# A Minibinder Interface with a DeoR Family Transcriptional Regulator

The target was a DeoR family transcriptional regulator from Pseudomonadota.

Target sequence: KDALNLPVKDSIGAHAAGLVKAGDNIIIDSGSTTMTLARHLRGHRDVTVMTNGLNIAWELANAPGVELLLTGGLLRKQSLSLQGSQAEASLTTYSFDTLFLGVDGLDLQFGLTTHHEAEASLNHRMVERARRIVVLTDASKFGRVSLHRIARLDQVHTVITDASIDAEYLEGLQRLGIEVIIAESPA

Starting minibinder sequence: SRITLFFFFLPDGNIIVRVVIEDKNGNITVVDVISDDSDPDGMTKSDVFESVFDLIEEQERKDAAEDQ

In silico complex, binder last:
Amino acid sequence: KDALNLPVKDSIGAHAAGLVKAGDNIIIDSGSTTMTLARHLRGHRDVTVMTNGLNIAWELANAPGVELLLTGGLLRKQSLSLQGSQAEASLTTYSFDTLFLGVDGLDLQFGLTTHHEAEASLNHRMVERARRIVVLTDASKFGRVSLHRIARLDQVHTVITDASIDAEYLEGLQRLGIEVIIAESPA
Amino acid sequence: SRITLFFFFLPDGNIIVRVVIEDKNGNITVVDVISDDSDPDGMTKSDVFESVFDLIEEQERKDAAEDQ
């Protein structure tokens, strides 16, 4: 399932990478969409990246313009992500410009949600440590509500998604003051 | 099994990844994987991550065999 809609996810990742400037300190949440962002950051300069994604860390390990930080923690093998109290504690001494966050659901009433409690807990901590919150998601996640809340939509600054977004969601996000970036589908 | 990772970033730019594996019987294995960019025969950071992934994959195979 993580391979579903990869061309769409890649376009979203590319647009997210365009938001990253030299000198930025960023958090990249683990996930298939955020992994595509990591691939597009390999050529960036003077960027500090913190992540809980082992695959993201591996992708950026040899990127000469990227200083890599990792959370540590308990491995969730299914997602290759690090989680738990150790991972959460690692964030407390940092302050970041931007968080790039994946979700399992984005609902206009219930906000951002995910399927796993430990993931929601760590993501919530990430939201607390970044000045700008950018959500990366394909349109299939709109209107979905999973059990564990990450954050309210009033904490979100930007959503990057694909052209399949329903007009109700586009207008709803804009009414909340959220910037919506539509990533073009690949050819 | 439970796998916990610790990351140590050294002043020279090298890394140490400590992989702590607790199996179903409570036995604990600790493996340190260390980069050395100054040694042409040493591990790069990418090699370290590859090795960490190999350790995770090996443990996953052991866990699957025990579930038989």
């Amino acid at each position: 399932k993580d391979a579903l809609n990869l061309p769409v996810k890649d376009s979203i990742g590319a647009h997210a990478a365009g938001l990253v400037k030299a000198g930025d300190n960023i958090i990249i949440d683990s996930g298939s969409t955020t992994m595509t962002l990591a691939r597009h950051l390999r050529g960036h300069r003077d960027v500090t990246v913190m992540t809980n994604g082992l695959n993201i860390a591996w992708e950026l390990a040899n990127a000469p313009g990227v200083e890599l930080l990792l959370t540590g923690g308990l491995l969730r093998k299914q997602s290759l992500s690090l989680q738990g109290s150790q991972a959460e504690a690692s964030l407390t001494t940092y302050s970041f410009d931007t968080l790039f966050l994946g979700v399992d659901g984005l609902d206009l009433q219930f906000g951002l949600t995910t399927h796993h409690e430990a993931e929601a807990s760590l993501n919530h901590r990430m939201v607390e440590r970044a000045r700008r919150i950018v959500v990366l998601t394909d349109a299939s996640k709109f209107g979905r509500v999973s059990l564990h809340r990450i954050a309210r939509l009033d904490q979100v600054h930007t959503v990057i998604t694909d052209a399949s977004i329903d007009a109700e969601y586009l207008e709803g996000l804009q009414r909340l003051g959220i910037e919506v970036i539509i990533a073009e589908s690949p050819a | 099994s439970r796998i916990t990772l610790f990351f140590f970033f050294l002043p020279d730019g090298n890394i140490i990844v400590r992989v702590v594996i607790e199996d179903k019987n409570g036995n604990i294995t600790v493996v340190d994987v260390i980069s050395d960019d100054s040694d042409p025969d040493g591990m790069t950071k990418s090699d370290v991550f590859e090795s960490v992934f190999d350790l995770i994959e090996e443990q996953e195979r052991k866990d699957a065999a025990e579930d038989q």

All structures and binding changes described here were computed predictions, not experimental observations.

## The helix face and the pairing strand

The first step, F49G, removed a ring from the binder's first helix that had rested against target A57, W58, A61 and L70. The prediction placed it far below the starting design, which remained the running best. G49 only grazed target W58, and binder S46 lost its hydrogen bonds to that residue. Glycine probably left the hydrophobic patch uncovered and may also have loosened the helix.

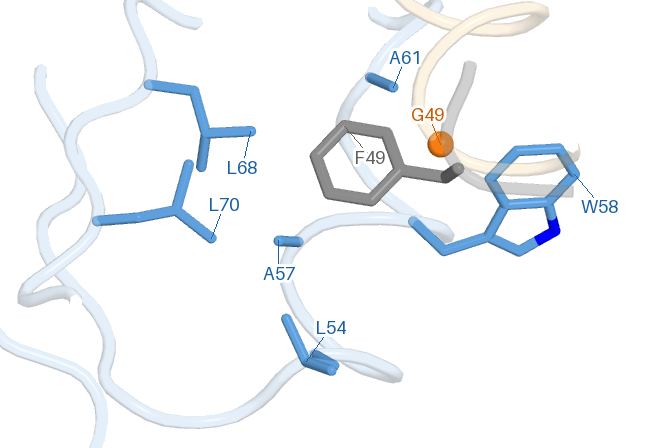
F49G is shown with the old side chain in gray, the new residue in orange, and target L54, A57, W58, A61, L68 and L70 in blue. Throughout, dashed lines are the polar contacts of just the one model drawn; some don't hold up in repeat predictions, and the text doesn't count them.

L5I altered the binder's first strand, where leucine touched target L54 and L82 and made backbone hydrogen bonds to G73 and Q86. Against the target, it made for a better predicted binder and became the running best. I5 kept these contacts except L54. Nearby, binder F7 traded target G72 and L82 for L69, binder F9 traded L70 for E67, and binder S46 reached N62. The strand preference of β-branched isoleucine may have helped, although the rearranged contacts offered no clear explanation.

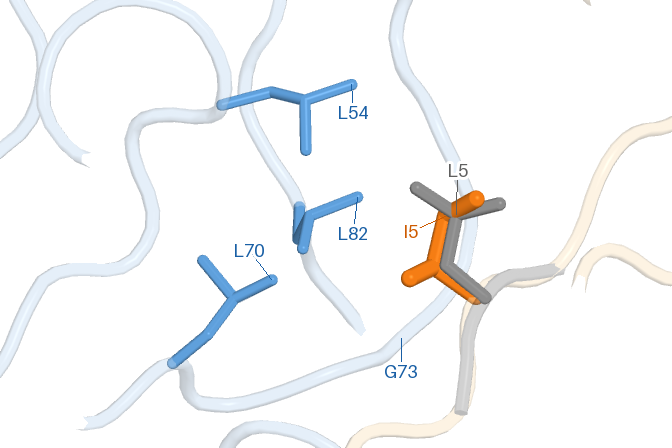
L5I is shown with target L54, L70, G73 and L82.

S46G/E60D changed two helix residues: serine had hydrogen-bonded to target W58 and touched N62, while glutamate had leaned on target K77. With the pair introduced, binding was predicted to improve, and both joined L5I in the running best. The G46 backbone hydrogen-bonded to target W58 and N62, binder T44 gained a hydrogen bond to N62, and D60 formed a salt bridge with K77. Glycine may have allowed a closer approach and aspartate a better placed charge, but neither replacement was tested alone.

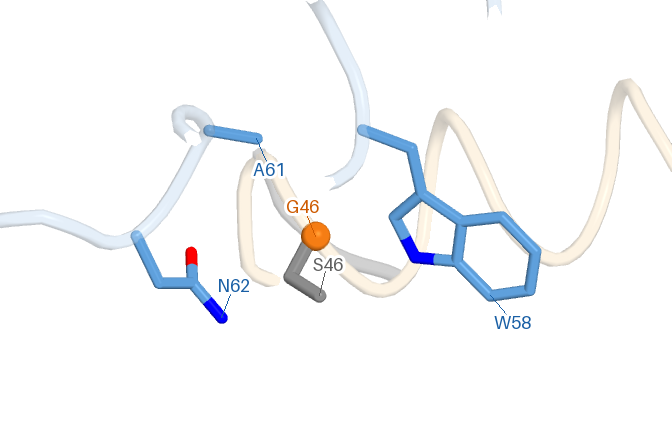
S46G is shown with target W58, A61 and N62.

## Side chains at the center and the rim

F53W enlarged a binder helix residue that lay against target L54, N55, W58 and L80. The replacement was unfavorable for predicted binding and was dropped. Tryptophan touched the same residues, but binder T44 and G46 lost their hydrogen bonds to target N62 and W58, respectively, and binder K45 lost contact with target A61. The larger ring seemingly displaced the start of the helix.

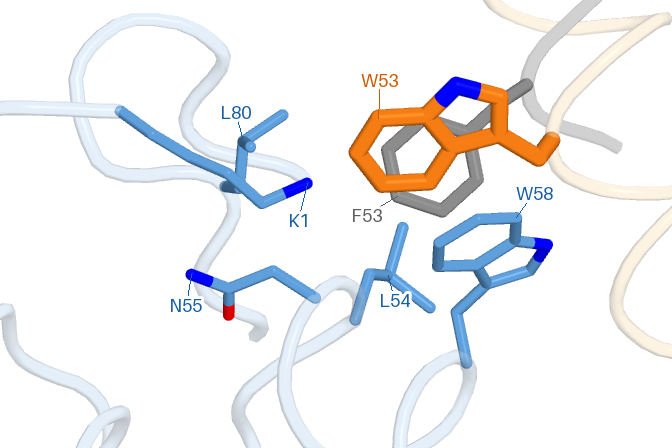
F53W is shown with target L54, N55, W58 and L80.

In the binder's strand, F9W replaced a ring that contacted target E67. The computation put it about level with the running best, and it was not retained. W9 still met E67 and added a hydrogen bond to the backbone of target L68. At the rim of an interface, such a bond may do little more than replace one made with water.

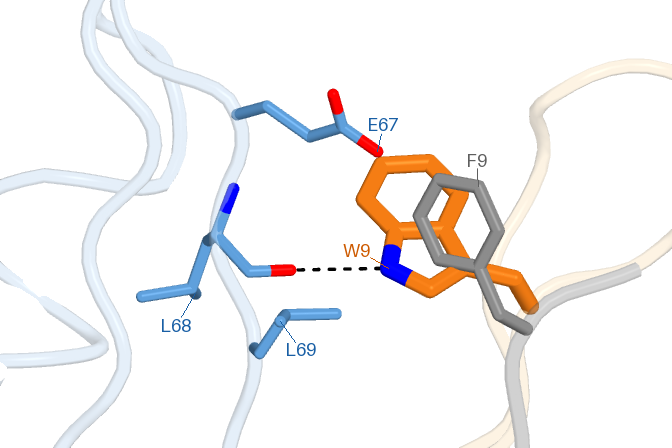
F9W is shown with target E67, L68 and L69.

I5Y/F53W changed strand and helix together. Binder I5 had touched target L82 and bonded through its backbone to G73 and Q86, while F53 had covered target L54, N55, W58 and L80. The pair made for a far worse binder in the model and was discarded. No reliable bound arrangement emerged, so new contacts could not be assigned. Because F53W alone had cost less, tyrosine probably added to the damage, perhaps by crowding the paired strands.

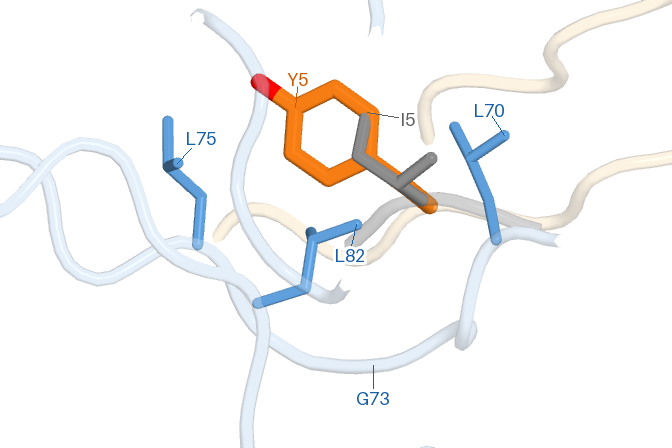
I5Y is shown with target L70, G73, L75 and L82.

E50R reversed the charge of a binder helix residue lying against target W58. With arginine in place, binding was expected to stay about the same, and the running best kept glutamate. R50 also rested on W58, suggesting that this contact depended little on charge.

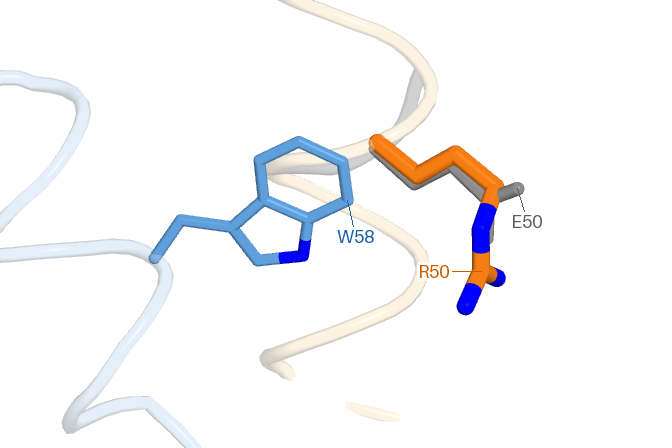
E50R is shown beside target W58.

F53M put a flexible chain in place of the binder ring that met target L54, N55, W58 and L80. It was neutral for predicted binding and was not carried forward. Methionine gave up N55 but still reached L54, W58 and L80. An aromatic ring therefore seemed unnecessary here, provided those hydrophobic residues stayed covered.

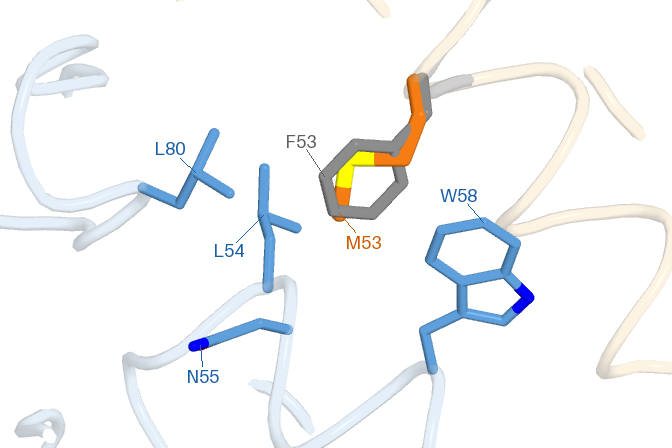
F53M is shown with target L54, N55, W58 and L80.

I5Q placed an amide at the binder strand position that touched target L82 and made backbone bonds to G73 and Q86. Modelling ranked it far below the running best, and it was rejected. The binder could not be placed on the target with confidence. Glutamine probably brought a polar group into a nonpolar site, where it would shed water without finding new partners.

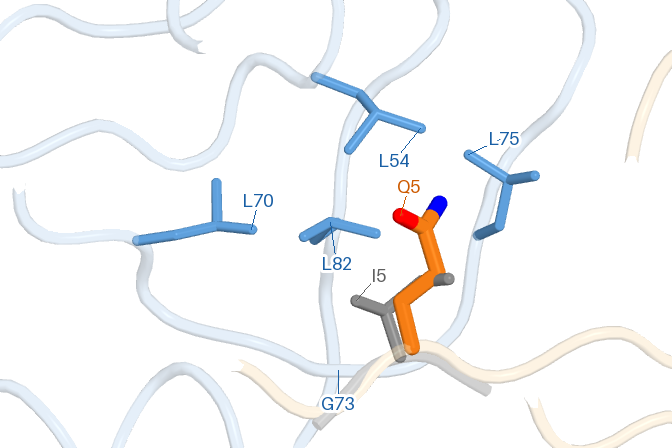
I5Q is laid onto the earlier design's pose, with target L54, L70, G73, L75 and L82.

## The aromatic positions and their neighbors

F6Q/F49V replaced two binder rings: F6 on the strand had touched target Q86, and F49 on the helix had spanned target L54, A57, W58, A61, L68 and L70. The result was a far worse predicted binder, which was set aside. Its bound position was too uncertain for contacts to be read. Valine was plausibly too short to fill the site, in keeping with F49G, but a contribution from F6Q could not be excluded.

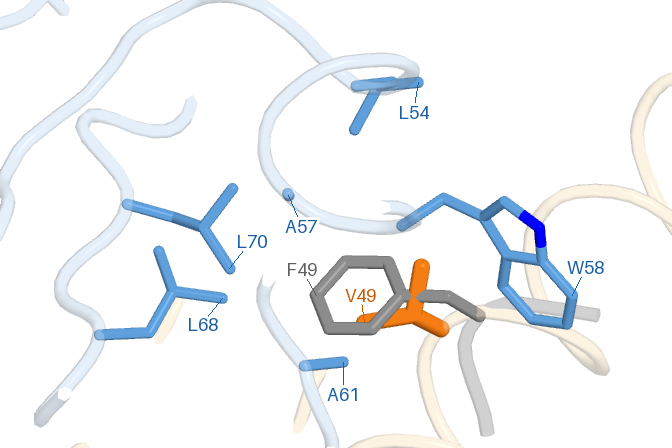
F49V is shown with target L54, A57, W58, A61, L68 and L70.

E50S shortened the binder helix residue beside target W58. When serine was introduced, computed binding remained about the same, and the running best stood. Serine still touched W58. Taken with E50R, this suggested that neither length nor charge mattered much at this position.

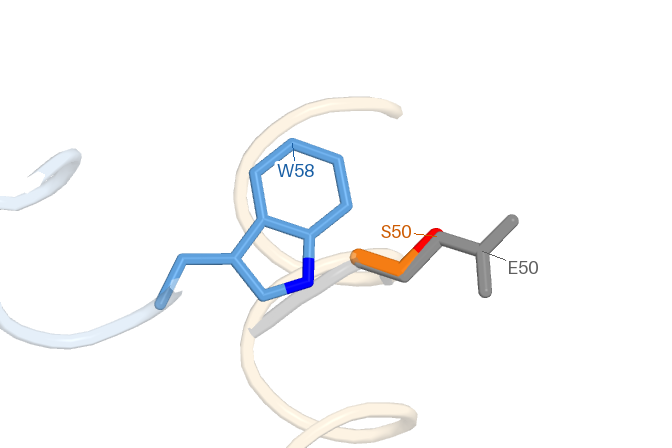
E50S is shown beside target W58.

F7A/E50R trimmed a binder strand ring that contacted target L69 and L70, and repeated the charge reversal next to target W58. The combination was neutral for modelled binding and was not adopted. A7 retained L70, R50 retained W58, and binder F9 shifted from target E67 to L70. Since E50R alone had also been neutral, the F7 ring appeared dispensable, possibly because F9 compensated.

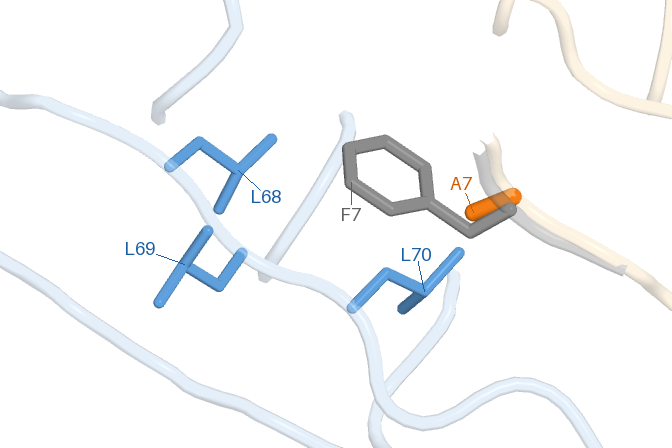
F7A is shown with target L68, L69 and L70.

F49L set an aliphatic side chain where the binder's ring had met target L54, A57, W58, A61, L68 and L70. The prediction put it far beneath the running best, so phenylalanine stayed. Leucine reached only A57 and W58. The strand was affected too: binder I5 lost its bond to target Q86, F7 exchanged target L69 for G72, and F9 left target E67. Hydrophobicity alone seemed insufficient, and the site probably needed the reach and flat shape of the ring.

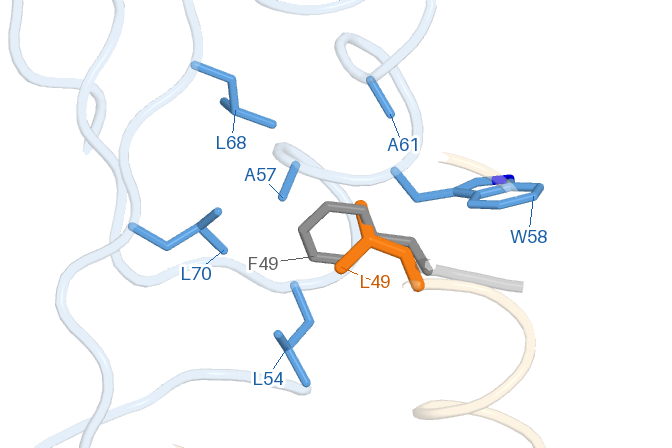
F49L is shown with target L54, A57, W58, A61, L68 and L70.

F9M/I56Q changed the binder's strand contact with target E67 and its helix contact with target L75. Against the target, the pair made for an essentially unchanged predicted binder and was not kept. M9 merely brushed target E67, L68 and L69, and Q56 skimmed L75 and K77, while binder V52 gained contact with target L54. Both replaced side chains probably contributed little, though the new contact may have offset a loss.

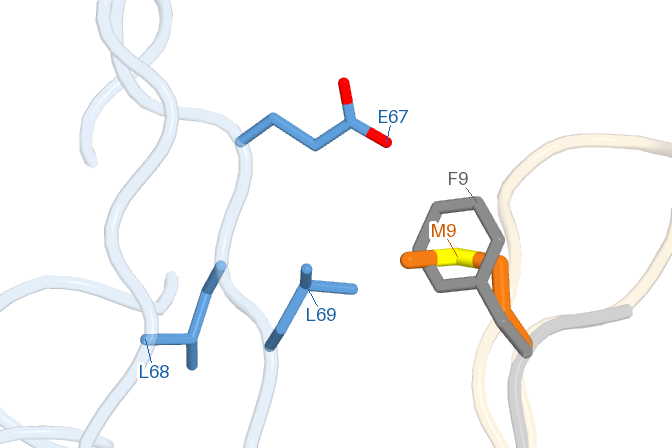
F9M is shown with target E67, L68 and L69.

K45T/F53L altered the binder helix where lysine touched target A61 and phenylalanine covered target L54, N55, W58 and L80. With both introduced, binding was predicted to weaken greatly, and neither was kept. T45 scarcely reached A61, and L53 held only W58 and L80. Binder T44 lost its bond to target N62, F9 lost target E67, and F7 moved from target L69 to G72 and L82. Leucine's failure to reach L54, which methionine had retained, was a plausible cause, but its effect was not separated from that of K45T.

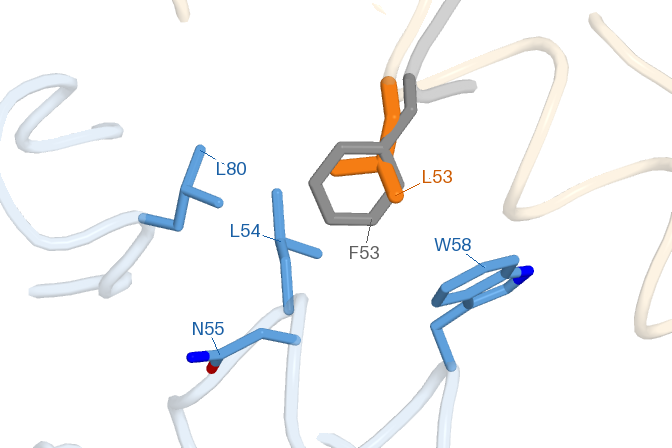
F53L is shown with target L54, N55, W58 and L80.

## The whole interface

The best design overall was L5I/S46G/E60D, which was predicted to bind far better than the start and had a confidently modelled interface.

Final sequence: SRITIFFFFLPDGNIIVRVVIEDKNGNITVVDVISDDSDPDGMTKGDVFESVFDLIEEQDRKDAAEDQ

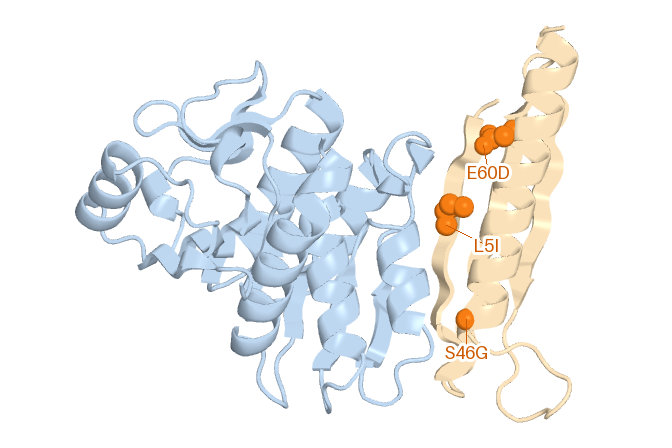
The final complex is shown with the target in pale blue, the binder in pale orange, and the L5I/S46G/E60D positions as orange spheres.

The predictions favored a binder strand paired through the backbones of I3 and I5 with target L75 and G73, beside a helix covering the hydrophobic surface around target W58. Binder position 49 did best with phenylalanine, position 5 with isoleucine, and position 53 with phenylalanine or methionine. Glycine at 46 and aspartate at 60 were favored as a pair, facing target N62 and K77. Binder positions 7, 9, 50 and 56 tolerated the replacements tried, without gain. The predictions argued against smaller side chains at 49, glutamine at 5 and tryptophan at 53 and, on the weaker evidence of paired replacements, against tyrosine at 5 and leucine at 53.